# Mutating a nanobody against a YqeY-like protein

The target is a YqeY-like protein with the sequence: MIREKIDNLIKQAMLDKDQPRTEVLRAIKNEFLVYQTAKNAKPLDDAAEIAILNKMMKQRKDSAEQYKQAGRLDLESNEIYEISFISTFLPRKATVEDIENALFEVMLEKGWASIKSGPQIPKKCMGEAIKAAKEKLSNVDGKELSDIVKTYLE

The starting nanobody, numbered sequentially rather than by an antibody scheme, is: QVQLQESGGGLVQAGGSLRLSCAASGSISSIAFTGWYRQAPGKQRELLASISNDDLTSYADSVKDRFTISRDNAKNTVYLQINSLKPEDTAVYYCNSDFNEGPGVLDGYWGQGTQVTVSS

The predicted pose of the binder on its target:
């Protein structure tokens, strides 16, 4: 996925003299290197790339909040730029609508829907619902998915 | 070819409000990140507010209690609500939007600007 392209992407960003883009690309490469050289490292596969990129985005959200509290709009906006840039490597994050649509498909497949009462998930089936919905979504926040599933429990 | 068009500016009395729009055309890509800027005559362009496609917002301290940035993905449009306007808010207001054109590609574009004039 990205690991095969990262050196070319950095080279192109440097040729374009796009320093902000170069810096975030180098940060991505560095995180991949840290992962690959860790003690007992597992192979850097597509799932590991996605996990690393999501972690990097979360770290930048935390930094942006700190810069906001410090009144540093310039630094806050740079963190937000990096979040937007990193997200270009990810499948589009599932929206609430995407999650609900996937969940409604699961409810129909499992027979948890009723014309009279609307969709209702048996409480014992929460984990099954989360797993099934997650399989229909390419990029979803686990907490957001869990929270939405809870709103449809019996 | 991507184009951004600001609208919603005009002449308004102090204390008034305007809603500025930044509408994108010519791209099938959605807006990934937008900054609203302003430039008064003889001054540097200054960043006022920004918003990501995940609704993460930021504001300059000078405007954070009066300005609100928002977006409508269905219309590919970003808004800046500007309230309690003062004569010192008189400026040309610009949007700058980045579009996700593929992995590792954010392409940025500027709008033409919309004039806001606040009379005392």
């Amino acid at each position: 996925m990205i690991r095969e392209k990262i050196d070319n992407l950095i080279k192109q960003a440097m040729l374009d003299k796009d320093q902000p883009r170069t810096e975030v690309l180098r940060a991505i490469k560095n995180e991949f290197l840290v992962y690959q050289t860790a003690k007992n490292a597992k192979p850097l596969d597509d799932a590991a790339e996605i996990a690393i990129l999501n972690k990097m985005m979360k770290q930048r959200k935390d930094s942006a909040e700190q810069y906001k509290q410090a009144g540093r709009l310039d630094l806050e906006s740079n963190e937000i730029y990096e979040i937007s840039f990193i997200s270009t490597f990810l499948p589009r994050k599932a929206t609430v609508e995407d999650i609900e649509n996937a969940l409604f498909e699961v409810m129909l497949e499992k027979g948890w829907a009723s014309i009279k009462s609307g969709p209702q998930i048996p409480k014992k089936c929460m984990g099954e619902a989360i797993k099934a919905a997650k399989e229909k979504l390419s990029n979803v926040d686990g907490k957001e998915l869990s929270d939405i599933v809870k709103t449809y429990l019996e | 070819q991507v184009q951004l068009q600001e609208s919603g500016g005009g002449l308004v009395q102090a204390g008034g409000s305007l809603r500025l729009s930044c509408a994108a055309s010519g791209s099938i890509s959605s807006i990934a990140f937008t900054g609203w800027y302003r430039q008064a005559p003889g001054k540097q362009r200054e960043l006022l507010a920004s918003i990501s496609n995940d609704d993460l917002t930021s504001y300059a301290d000078s405007v954070k209690d009066r300005f609100t940035i928002s977006r409508d993905n269905a219309k590919n449009t970003v808004y800046l609500q500007i309230n309690s306007l003062k004569p010192e808010d008189t400026a040309v207001y610009y949007c700058n939007s980045d579009f996700n054109e593929g992995p590792g590609v954010l392409d940025g574009y500027w709008g033409q600007g919309t004039q806001v004039t606040v009379s005392s």

All structures here, and all gains, losses and unchanged outcomes, are computed rather than measured.

## Design 1: D107N

Replacing Asp107 in the nanobody's CDR3 with asparagine is predicted to be advantageous. Neither side chain keeps a steady contact with the target, so contacts do not explain the gain, though losing a negative charge may matter. This design becomes the parent, on which further mutations are made and judged.

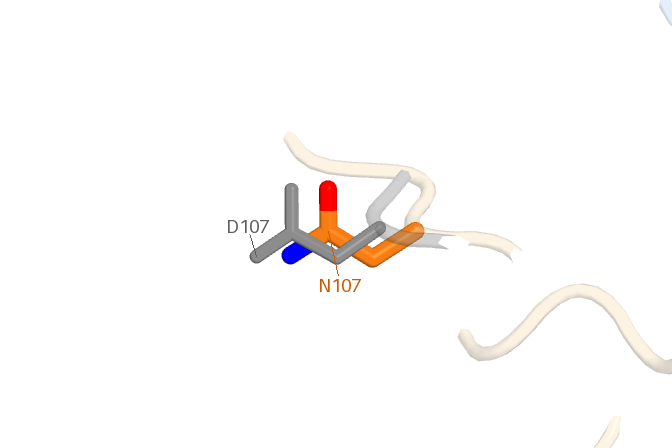
D107N is shown with the old side chain in gray and the new in orange; target residues, blue in other close-ups, are too distant to appear. Only one of the repeated predictions is pictured each time, with dashes for its possible hydrogen bonds; a bond that most other predictions lack is treated as absent in the text.

## Design 2: F33L

With F33L in CDR1, predicted affinity rises. Phe33 rests against the target's Ile80, while leucine keeps that contact and adds the neighboring Tyr81. A smaller, branched hydrophobic group may fit this helical surface better than a flat ring. The mutation joins D107N in the parent.

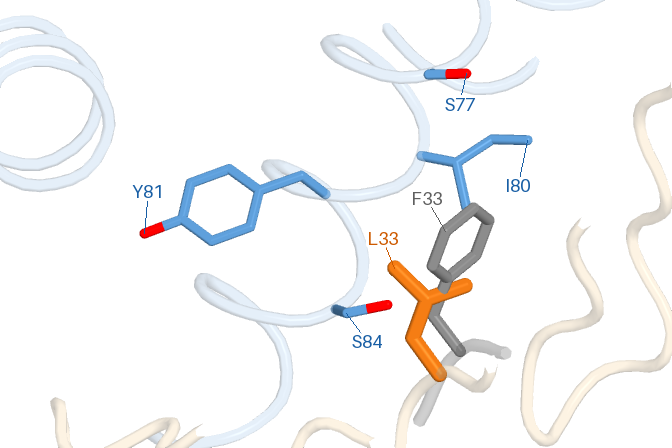
F33L is shown with target residues Ser77, Ile80, Tyr81 and Ser84.

## Design 3: P103Y

Predicted binding is much weaker when Pro103 in CDR3 becomes tyrosine. Proline lies against the target's Phe89. Tyrosine retains that contact, reaches the target's Met1, Ile2 and Lys5, and hydrogen-bonds to the Met1 backbone, while its own backbone bonds to that of target Thr88.

More contacts need not make a better design. Proline restricts the backbone, and its loss may cost the loop a useful shape. The parent keeps Pro103.

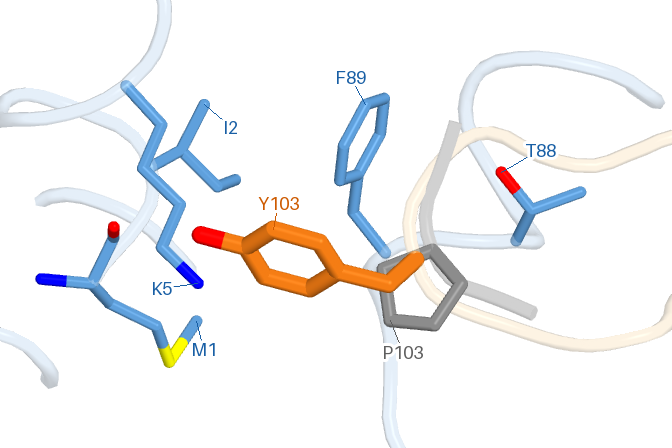
P103Y is shown with target residues Met1, Ile2, Lys5, Thr88 and Phe89.

## Design 4: L106I

The CDR3 mutation L106I is predicted to be severely damaging. Leu106 sits among the target's Tyr81, Ser84, Phe85 and Thr88. Isoleucine loses Tyr81 while holding the rest, and a contact gained between binder Leu56 and target Ile80 does not compensate. Isoleucine is the same size as leucine but branches nearer the backbone, so shape probably matters here. Leucine stays.

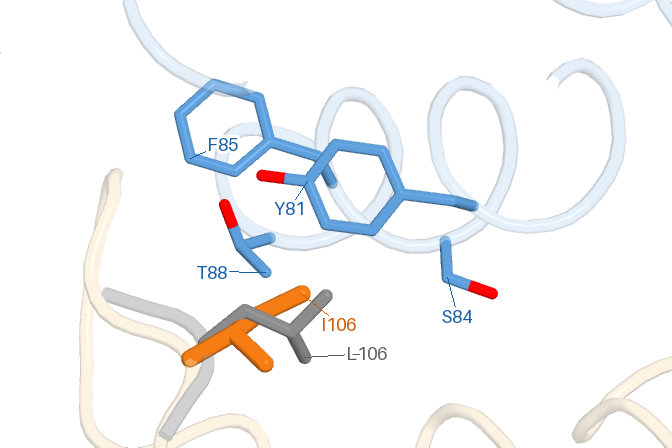
L106I appears beside target residues Tyr81, Ser84, Phe85 and Thr88.

## Design 5: V105I

V105I, also in CDR3, is predicted to be tolerated, with essentially no change. Both valine and isoleucine only graze the target's Thr88, so the extra carbon seems to find little to do. The mutation is not carried forward.

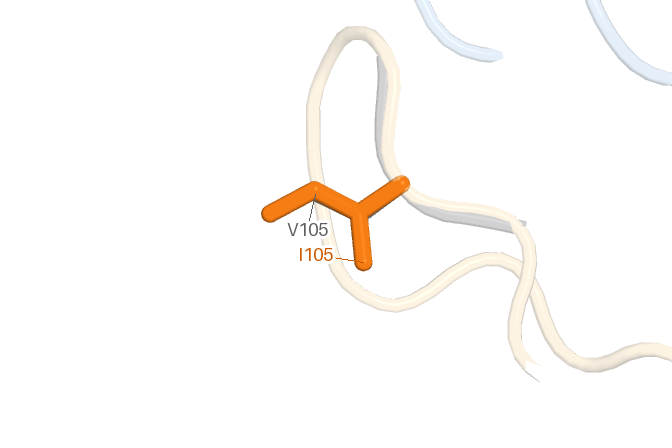
V105I is shown with no target residue near enough to draw.

## Design 6: S58L

Changing Ser58 in CDR2 to leucine makes predicted affinity fall sharply. Serine contacts the target's Glu76, whereas the mutant docks differently, with Leu58 against the target's Pro20. The original arrangement may have no room for a bulky side chain here. The parent is unchanged.

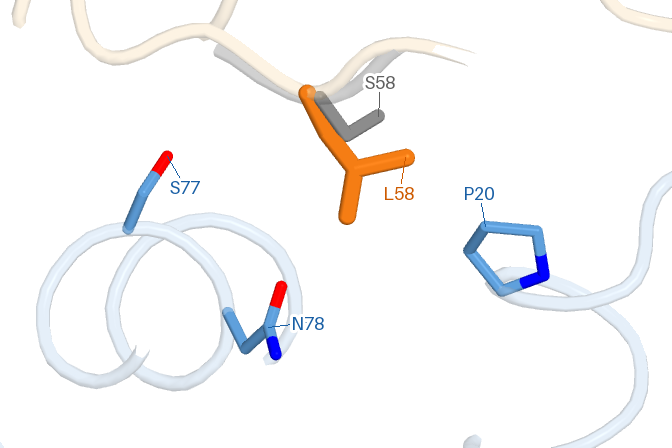
S58L is shown with target residues Pro20, Ser77 and Asn78, the old binder overlaid on the new pose.

## Design 7: L106K

With lysine in place of Leu106, the nanobody is expected to be a far weaker binder. Leucine nestles against the target's Tyr81, Ser84, Phe85 and Thr88, but the mutant cannot be placed reliably on the target, so its contacts are unknown. Burying a charge in this partly aromatic patch would plausibly be costly. The mutation is dropped.

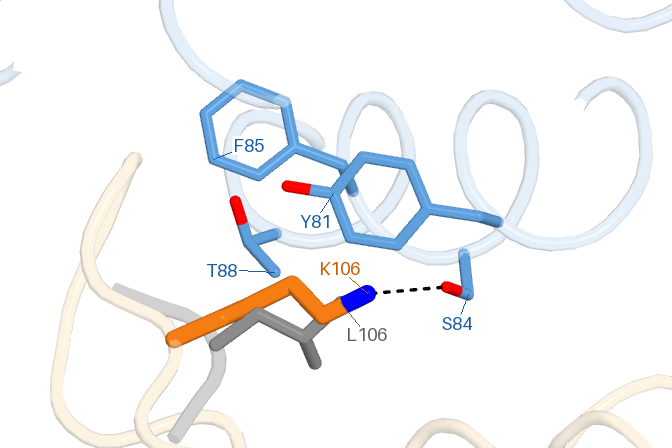
L106K is shown with target residues Tyr81, Ser84, Phe85 and Thr88.

## Design 8: D54N

Predicted affinity holds about level with D54N in CDR2. In this parent's model, Asp54 only brushes the target's Lys61, and asparagine makes similarly faint contact with the target's Met57 and Ile83. The negative charge therefore seems dispensable, but removing it brings no benefit, and Asp54 remains.

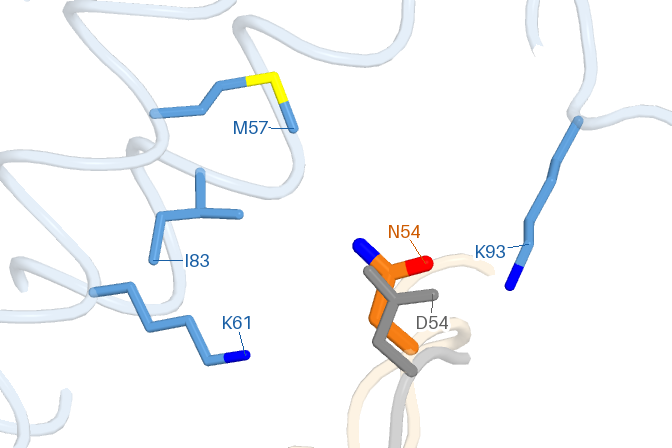
D54N appears with target residues Met57, Lys61, Ile83 and Lys93.

## Design 9: S58V

Valine in place of Ser58 weakens predicted binding. The nanobody shifts its pose, trading serine's contact with target Glu76 for valine's with target Ser77, Ile80 and Tyr81. The penalty is milder than with leucine, consistent with a cost that grows with side-chain size. Serine is retained.

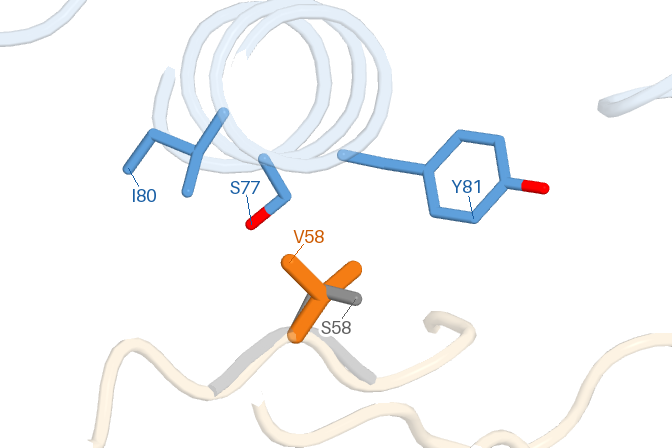
S58V is shown with target residues Ser77, Ile80 and Tyr81, the old binder overlaid on the new pose.

## Design 10: Y59F

The CDR2 mutation Y59F is expected to give a stronger binder. It removes a hydroxyl group and keeps the aromatic ring. Either residue makes only glancing contact with the target's Leu73, which leaves the improvement unexplained. The parent now carries D107N, F33L and Y59F.

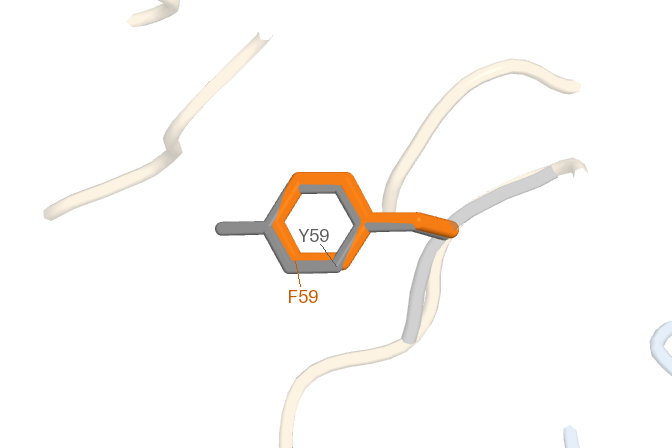
Y59F is shown with the old binder overlaid on the new pose and no target residue close enough to draw.

## Design 11: L33M

Predicted affinity falls when the binder's Leu33 becomes methionine. Leucine touches the target's Ile80 and Tyr81, but methionine, like the original phenylalanine, meets only Ile80. Since both less favored residues miss Tyr81, leucine's advantage probably comes from spanning these neighbors. Leu33 stays in the parent.

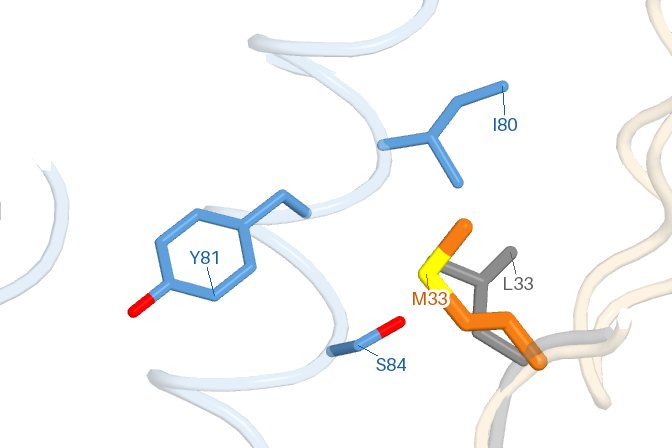
L33M appears beside target residues Ile80, Tyr81 and Ser84.

## Design 12: L106I

Made on the parent that now includes Y59F, L106I is again predicted to be highly damaging. As before, isoleucine keeps the target's Ser84, Phe85 and Thr88 but gives up Tyr81. The repeat supports the idea that leucine's reach matters, and the mutation is discarded.

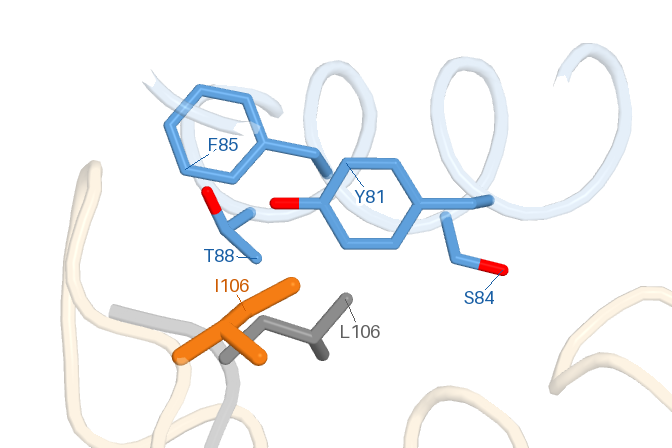
L106I is shown with target residues Tyr81, Ser84, Phe85 and Thr88.

## Design 13: P103Y

On the same parent, P103Y once more makes predicted binding much weaker. Where proline meets only the target's Phe89, tyrosine adds the target's Met1, Ile2 and Lys5, along with the same hydrogen bonds to the Met1 and Thr88 backbones. These additions apparently cannot replace what proline offers, perhaps its rigidity. Pro103 is kept.

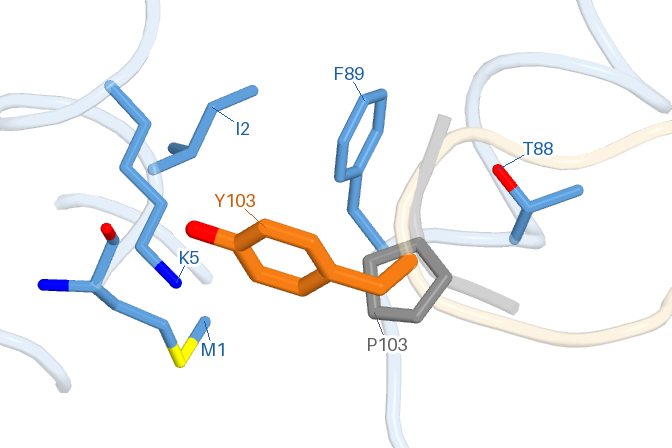
P103Y appears with target residues Met1, Ile2, Lys5, Thr88 and Phe89.

## Design 14: S58A

Trimming the binder's Ser58 to alanine is predicted to be tolerated, with no clear gain or loss. The pose changes, and contact moves from the target's Glu76 to its Ser77, Ile80 and Tyr81. Valine touches those same residues yet fares worse, so contacts alone do not separate them. Small size seems to count for more than serine's hydroxyl. The parent keeps serine.

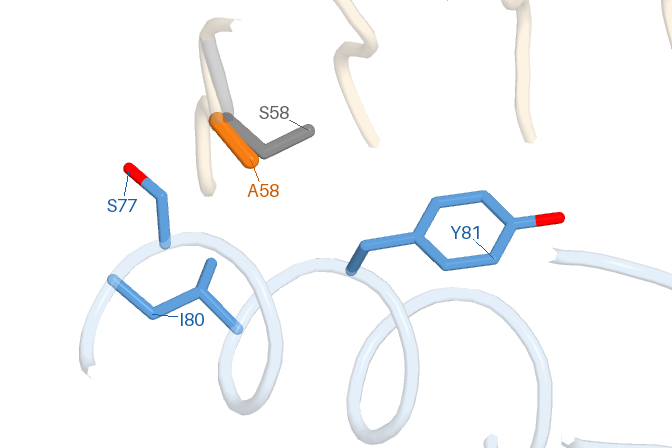
S58A is shown with target residues Ser77, Ile80 and Tyr81, the old binder overlaid on the new pose.

## Design 15: G102D

With G102D in CDR3, predicted affinity falls steeply. Glycine and aspartate both just skim the target's Thr88, so the contacts offer no explanation. Glycine can adopt backbone angles that other residues resist, and the loop may need that freedom just before its Pro103. The mutation is not kept.

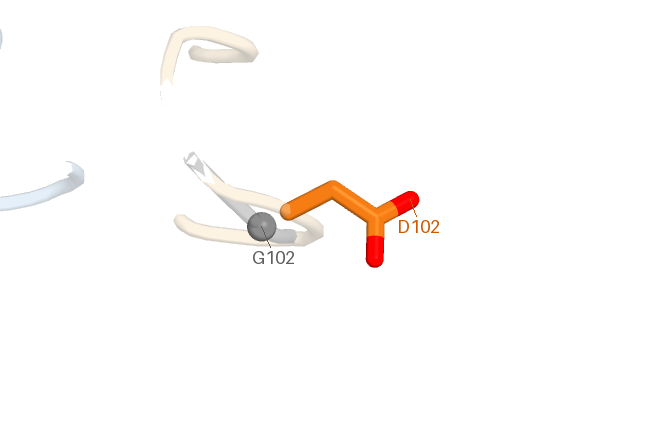
G102D is shown with no target residue near enough to draw.

## Design 16: G102W

Tryptophan in place of Gly102 is expected to make a much weaker binder. Despite its bulk, it has only the marginal contact with target Thr88 that glycine has. When a small acid and a large aromatic both do this poorly, the likely cause is the loss of glycine itself. The parent stands.

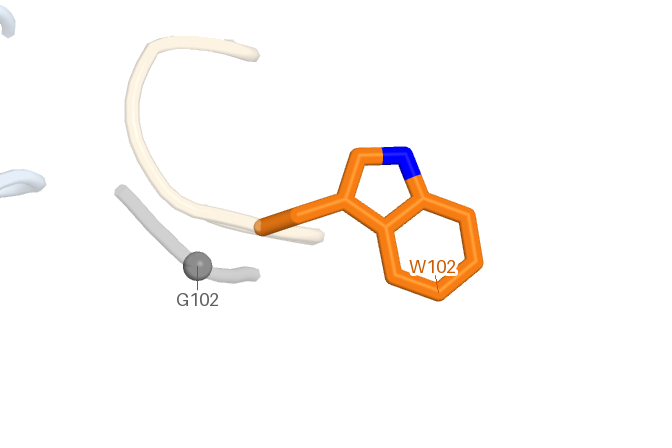
G102W is shown with no target residue close enough to appear.

## The final design: F33L, Y59F and D107N

The best nanobody is design 10, which combines F33L, Y59F and D107N. Its predicted binding is far stronger than that of the starting sequence, and its interface is modelled with confidence.

Its sequence is: QVQLQESGGGLVQAGGSLRLSCAASGSISSIALTGWYRQAPGKQRELLASISNDDLTSFADSVKDRFTISRDNAKNTVYLQINSLKPEDTAVYYCNSDFNEGPGVLNGYWGQGTQVTVSS

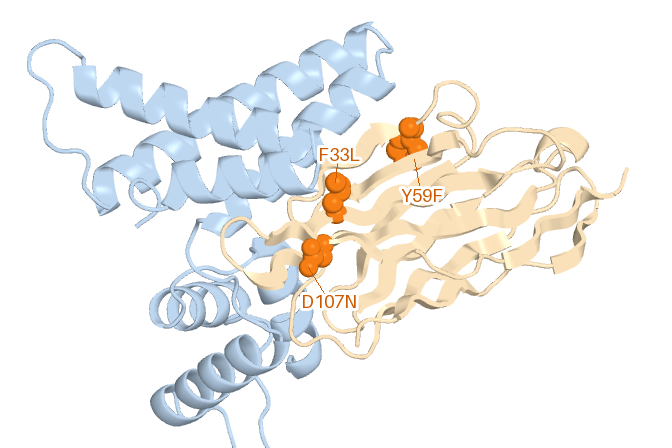
The whole final complex shows the target in pale blue and the binder in pale orange, with the F33L, Y59F and D107N side chains as orange spheres.

## What this target wants from a binder

The predictions favor closely fitted hydrophobic side chains along the target's helical surface from Leu73 to Phe89. Leucine is preferred at binder positions 33 and 106, where it reaches target Tyr81 in both cases. In CDR3, they favor Pro103 against target Phe89 and glycine at 102, probably for loop shape, while binder Asn100 and the Gly104 backbone engage target Thr88.

In CDR2, position 58 does best with a small residue, serine or alanine. Binder Asp54 forms salt bridges with target Lys61 and Lys93 in the final model, although asparagine is tolerated in an earlier parent. Further contacts, untested by mutation, join binder Leu47 to target Leu73, binder Leu56 to target Lys61 and Ile83, and the binder's Thr57 backbone to target Lys68. The binder's Phe59 and Asn107 are favored despite making little or no contact.

The predictions argue against isoleucine or lysine at binder position 106, phenylalanine or methionine at 33, larger hydrophobic residues at 58, and replacing Gly102 or Pro103, even when the replacement touches more of the target.